# Swaps in a minibinder against a DUF2796 protein

The target is a DUF2796 domain-containing protein from Saccharobesus litoralis.

Target sequence: MGLACGLFACSTVVNAEIHQAHVHGEAELMLVLEHNKLAIEITTPAANLVGFEYQASTKQEKQAVAKAQAYLRQANKVFTLTGGDCHLHHSHADFSSVLTSHDQHHDDHDKHAHDKQTHEKHSDHHKEHEKHAHSDHKAHSDQHGEVTASYEFECNNASELTAITVNLFSQFSALYKINASWISTTQQGANVLTKNQAQLRLNR

Starting binder: SAEEEARIRREGRATLQKGAPVVQKVQAKIAAGELTPQETEDLADLYIIYLRIAERLPPGEPLKPILLKAAELSYSLLKKIAS

All structures and binding outcomes here are predicted, not measured.

## Step 1: Gln17Phe

What does Gln17Phe do in the binder's first helix?

Prediction: It is expected to enhance affinity. Gln17 hydrogen-bonds to target Asn179, Ala180 and Ser181. In a shifted pose, phenylalanine rests against target Asn179, Ala180, Ala190 and Val192, with a backbone hydrogen bond to Ser181. Covering this strand surface probably outweighs the lost polar bonds. This design becomes the parent sequence.

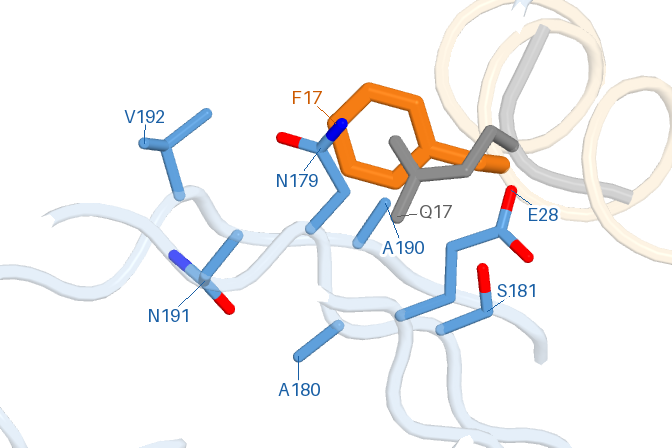
Gln17Phe near target Asn179, Ala180 and Val192, with the old side chain gray, the new orange and target residues blue. In every panel, a dashed line is a polar contact in that particular model; a bond that most other predictions lack is treated as absent in the text.

## Step 2: Leu46Met/Arg52Gln

How does Leu46Met/Arg52Gln fare in helix 2?

Prediction: Affinity is expected to stay similar. The pose differs, but neither position holds a steady target contact before or after. The parent sequence stands.

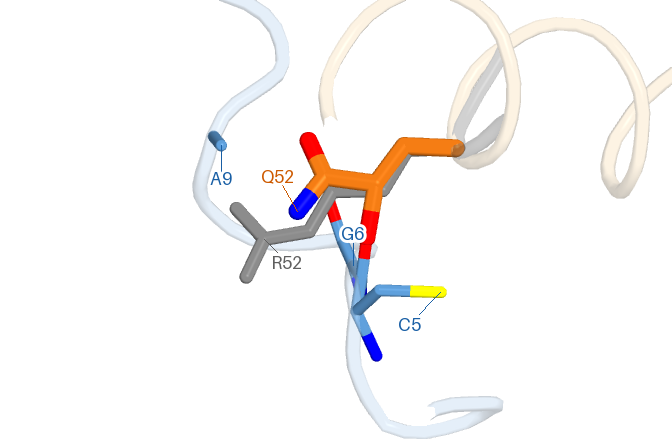
Arg52Gln near target Cys5, Gly6 and Ala9, with the old binder overlaid on the new pose.

## Step 3: Ala14Pro/Gln38Lys

What follows from Ala14Pro/Gln38Lys, in helices 1 and 2?

Prediction: The pair is expected to reduce affinity sharply and is dropped. Ala14 lies against target Ile18, while Gln38 has no lasting contact. The variant cannot be placed reliably on the target. Proline may disrupt helix 1, though neither swap is tested alone.

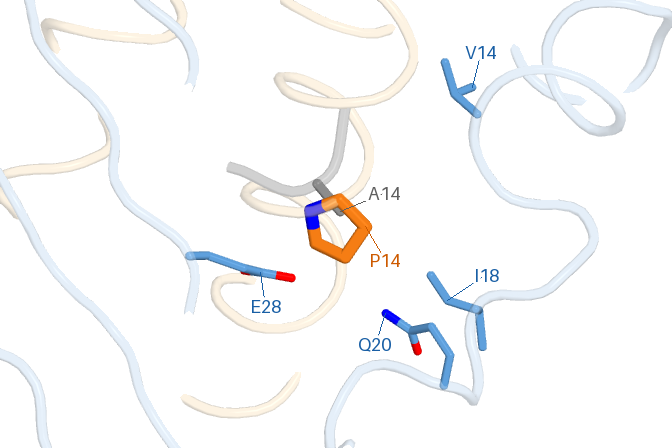
Ala14Pro with target Val14, Ile18, Gln20 and Glu28.

## Step 4: Gln27Met/Leu46Ile

What about Gln27Met/Leu46Ile, also in helices 1 and 2?

Prediction: These swaps are expected to reduce affinity greatly and are discarded. Gln27 hydrogen-bonds to the backbone of target Thr186 and touches Gln187; methionine does neither. In a different pose, binder position 46 gains contact with target Ile18. Losing the polar anchor may contribute, but the two effects cannot be separated.

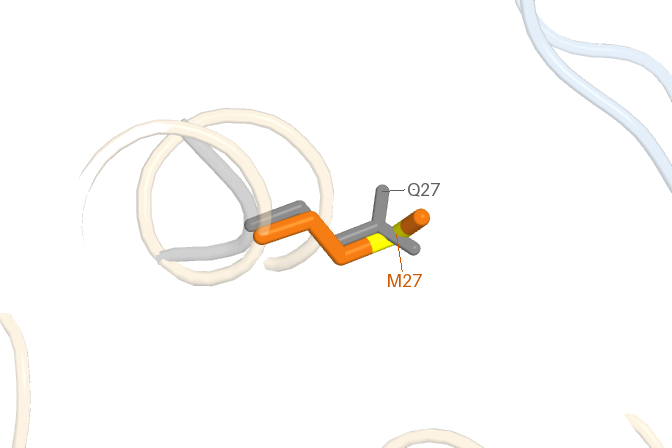
Gln27Met, with the old binder overlaid on the new pose and no target residue close enough to draw.

## Step 5: Pro65His

How does helix 3 take Pro65His?

Prediction: Histidine is expected to enhance affinity. Proline has no steady partner, whereas His65 hydrogen-bonds to target Glu34. Binder Arg13 and Leu63 also gain contact with target Met30, while Lys69 leaves target Ile183. The new bond and a more regular helix could both help. The swap joins the parent sequence.

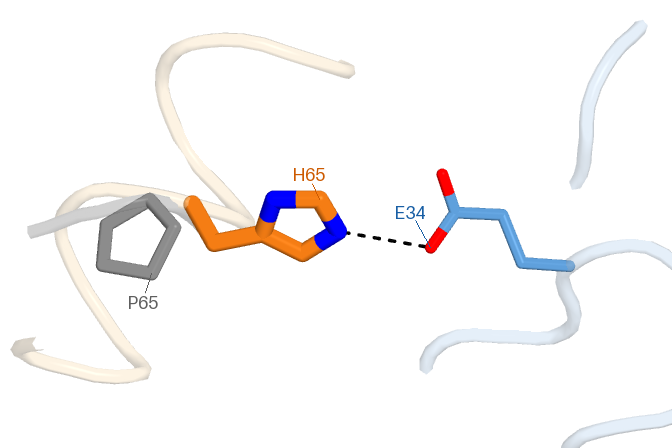
Pro65His beside target Glu34.

## Step 6: Ile48Thr

Does Ile48Thr in helix 2 matter?

Prediction: Little change in affinity is expected. Neither side chain consistently reaches the target in this comparison, and the parent sequence keeps isoleucine.

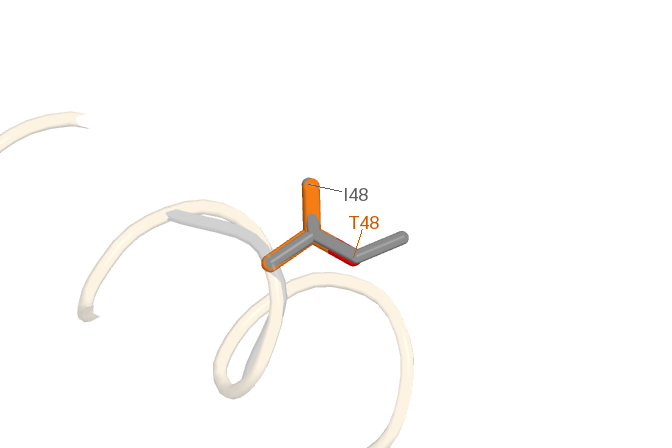
Ile48Thr, with the old binder overlaid on the new pose and no target residue within drawing range.

## Step 7: Pro62Leu/Ile66Met

What does Pro62Leu/Ile66Met do in helix 3?

Prediction: Together they are expected to enhance affinity. Leu62 meets target Val32 and Ala39, where proline has no stable contact. Met66 keeps isoleucine's partners, target Met30 and Val32, and adds Ser181, Trp182 and Ile183. The pose shifts, and binder Gln24 hydrogen-bonds to the backbone of target Gln188. Fuller coverage of these largely hydrophobic strands plausibly explains the gain, with the credit belonging to the pair. Both enter the parent sequence.

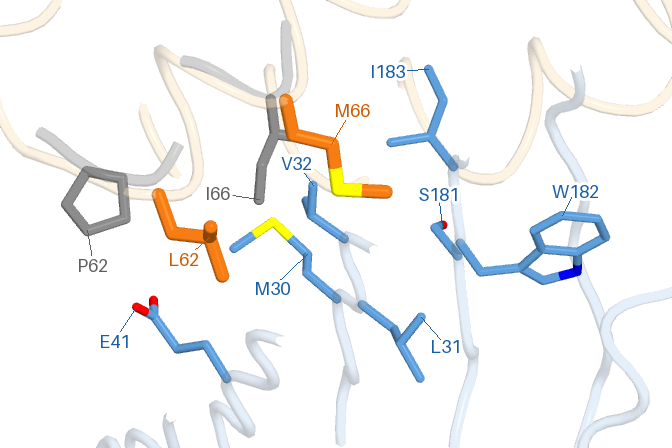
Pro62Leu/Ile66Met near target Met30, Val32, Trp182 and Ile183, with the old binder overlaid on the new pose.

## Step 8: Glu3Lys

What comes of reversing a charge in helix 1 with Glu3Lys?

Prediction: The swap is expected to leave affinity about level and is not kept. Neither residue has a steady target partner, so this charge probably matters little.

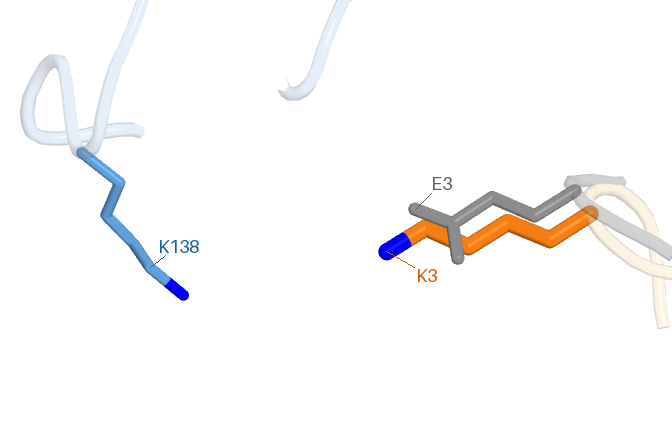
Glu3Lys with target Lys138.

## Step 9: Phe17Leu/Ala70Ser

How does Phe17Leu/Ala70Ser, in helices 1 and 3, compare?

Prediction: Comparable affinity is expected. Leucine still touches target Asn179, Ala180 and Ser181 but gives up Ala190 and Asn191. Ala70 only grazes target Ile183 and Gln188, whereas serine hydrogen-bonds to Gln188. Either leucine suffices or serine compensates. The parent sequence stays.

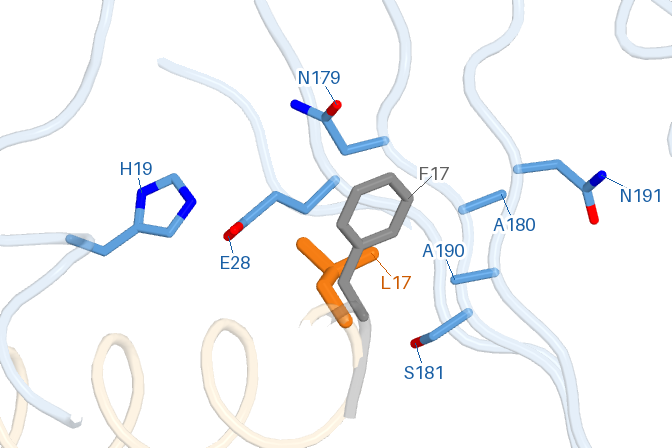
Phe17Leu near target Asn179, Ala180, Ser181 and Ala190.

## Step 10: Ala20Leu

What happens with the bulkier Ala20Leu in helix 1?

Prediction: Affinity is expected to hold steady. Leucine retains target Gln188 and Gly189 and trades Ala190 for Ser181 and Ile183. As the pose shifts, binder Gln27 gains a hydrogen bond to target Gln188 and binder Tyr50 loses one. Gains and losses seem to cancel, and alanine remains.

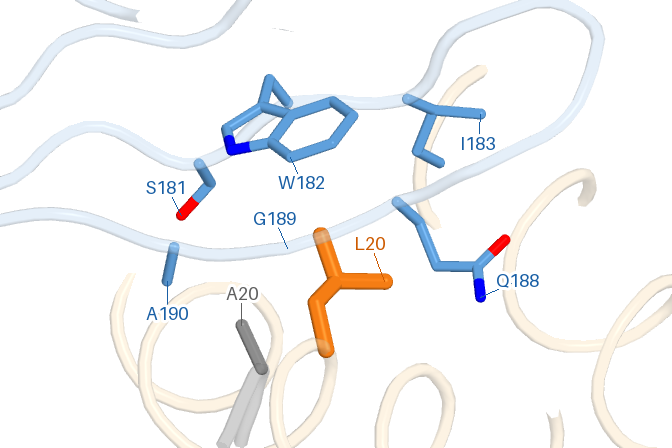
Ala20Leu among target Ser181, Ile183, Gln188 and Gly189.

## Step 11: Ile49Gln

What is the effect of Ile49Gln in helix 2?

Prediction: No real affinity change is expected. Glutamine loses isoleucine's contact with Val14 in a target loop, suggesting that this contact contributes little. The swap is set aside.

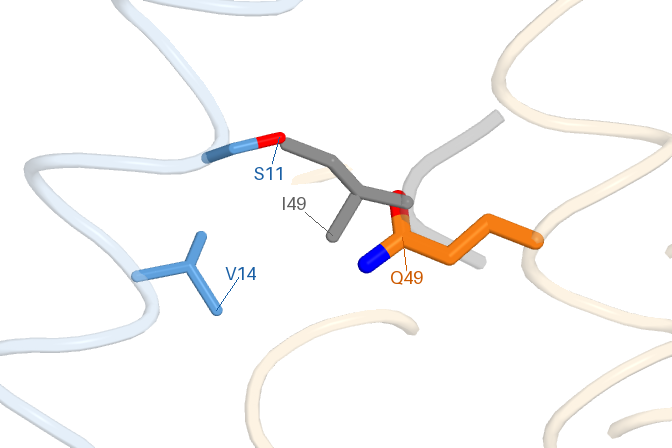
Ile49Gln near target Ser11 and Val14.

## Step 12: Leu73Met

How does Leu73Met fare in helix 3?

Prediction: It is expected to leave affinity much the same. Methionine keeps target Thr186, Gln187 and Gln188 and adds Ile183, but the shifted pose separates binder Ala20 and Tyr50 from target Gln188. The extra reach brings no apparent net benefit, so leucine stays.

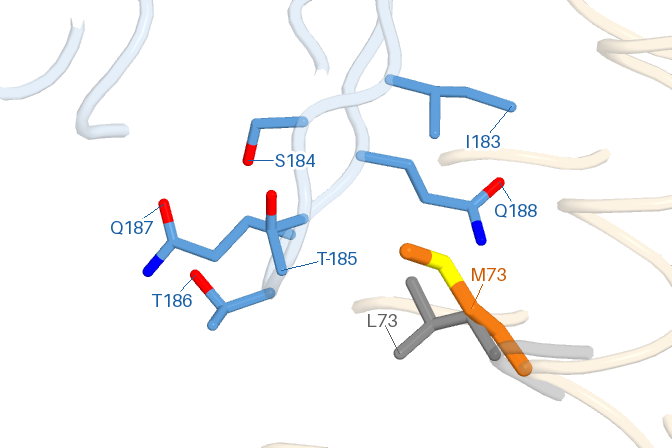
Leu73Met beside target Ile183, Thr186, Gln187 and Gln188.

## Step 13: Val22Glu

What does adding a charge to helix 1 with Val22Glu do?

Prediction: Similar affinity is expected, and the parent sequence is unchanged. Neither residue engages the target steadily. The pose shifts and breaks hydrogen bonds from binder Gln27 to target Thr186 and binder Tyr50 to target Gln188, so neither bond seems indispensable.

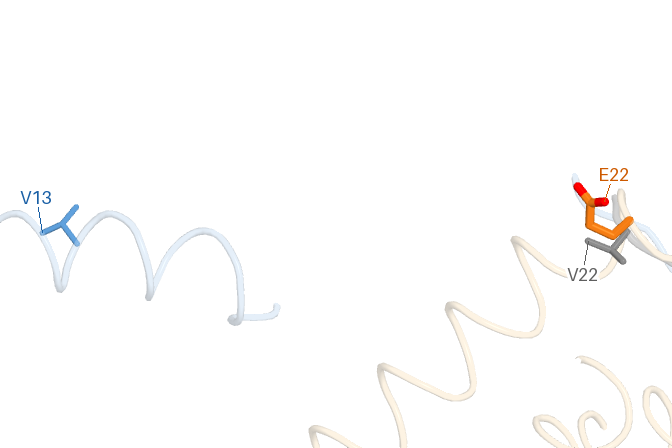
Val22Glu with target Val13.

## Step 14: Asp45Phe/Leu73His

What results from Asp45Phe/Leu73His, in helices 2 and 3?

Prediction: The pair is expected to be neutral for affinity and is not adopted. Asp45 has no steady contact, and phenylalanine merely brushes target Cys10. In a shifted pose, His73 stays against target Thr186 and Gln187, adding hydrogen bonds to the Thr186 backbone and Gln188. This polar loop appears to accept hydrogen bonding as well as nonpolar contact.

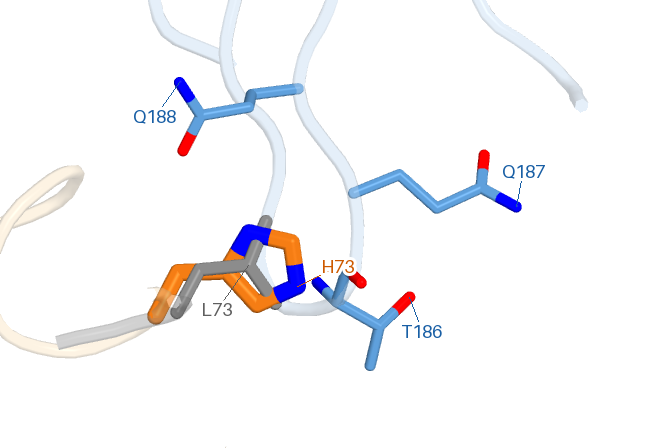
Leu73His beside target Thr186, Gln187 and Gln188.

## Step 15: Lys69Ala

What does shortening a helix 3 side chain with Lys69Ala do?

Prediction: Affinity is expected to change little. Alanine keeps contact with target Ile183 but loses lysine's salt bridge to target Glu34. That bridge seems dispensable, perhaps because binder His65 also engages Glu34. Lysine is retained.

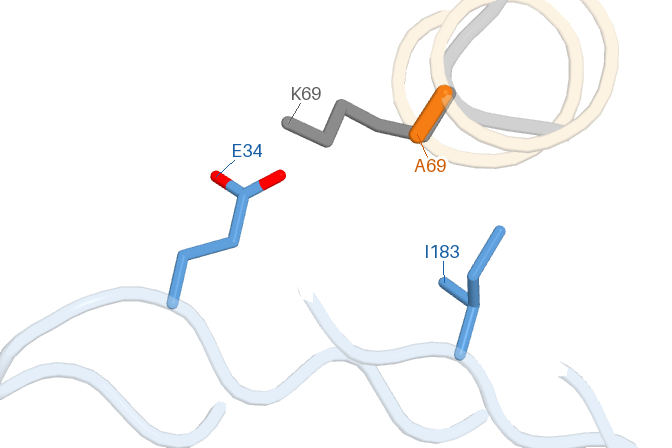
Lys69Ala near target Glu34 and Ile183.

## The resulting design

The best design, from step 7, carries Gln17Phe/Pro62Leu/Pro65His/Ile66Met. Its interface is confidently modelled, and the combination is expected to enhance affinity greatly over the start.

Final binder: SAEEEARIRREGRATLFKGAPVVQKVQAKIAAGELTPQETEDLADLYIIYLRIAERLPPGELLKHMLLKAAELSYSLLKKIAS

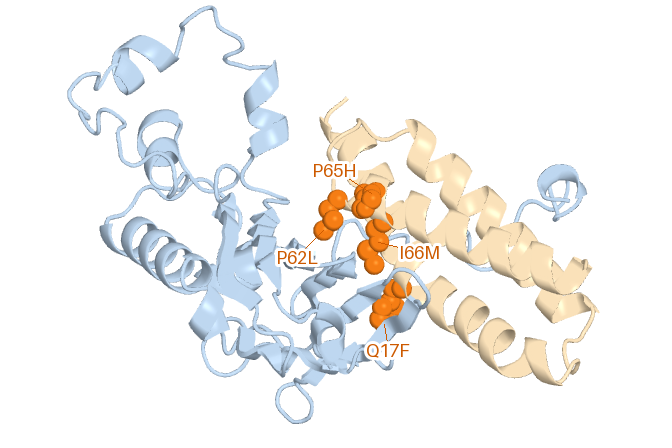
The final complex, with the target pale blue, the binder pale orange and changed side chains as orange spheres.

## What this target wants

The predictions favor hydrophobic coverage of the target's strands by helices 1 and 3. Binder position 17 suits a large nonpolar side chain over target Asn179, Ala180 and Ala190. Leu62 and Met66 together cover the patch around target Met30, Val32, Ala39 and Ile183, while His65 offers a hydrogen bond to target Glu34.

Binder positions 20, 23, 24, 27 and 73 meet the stretch from target Thr186 to Ala190. Here the predictions allow alanine or leucine at 20, and leucine, methionine or, in the pair tested, histidine at 73. Extra contacts at those two positions bring no clear gain, nor do the swaps confined to helix 2.

The predictions argue against Ala14Pro/Gln38Lys and Gln27Met/Leu46Ile. Keeping proline out of helix 1 at position 14 and a polar side chain at 27 is the cautious reading, since each was changed only as part of a pair.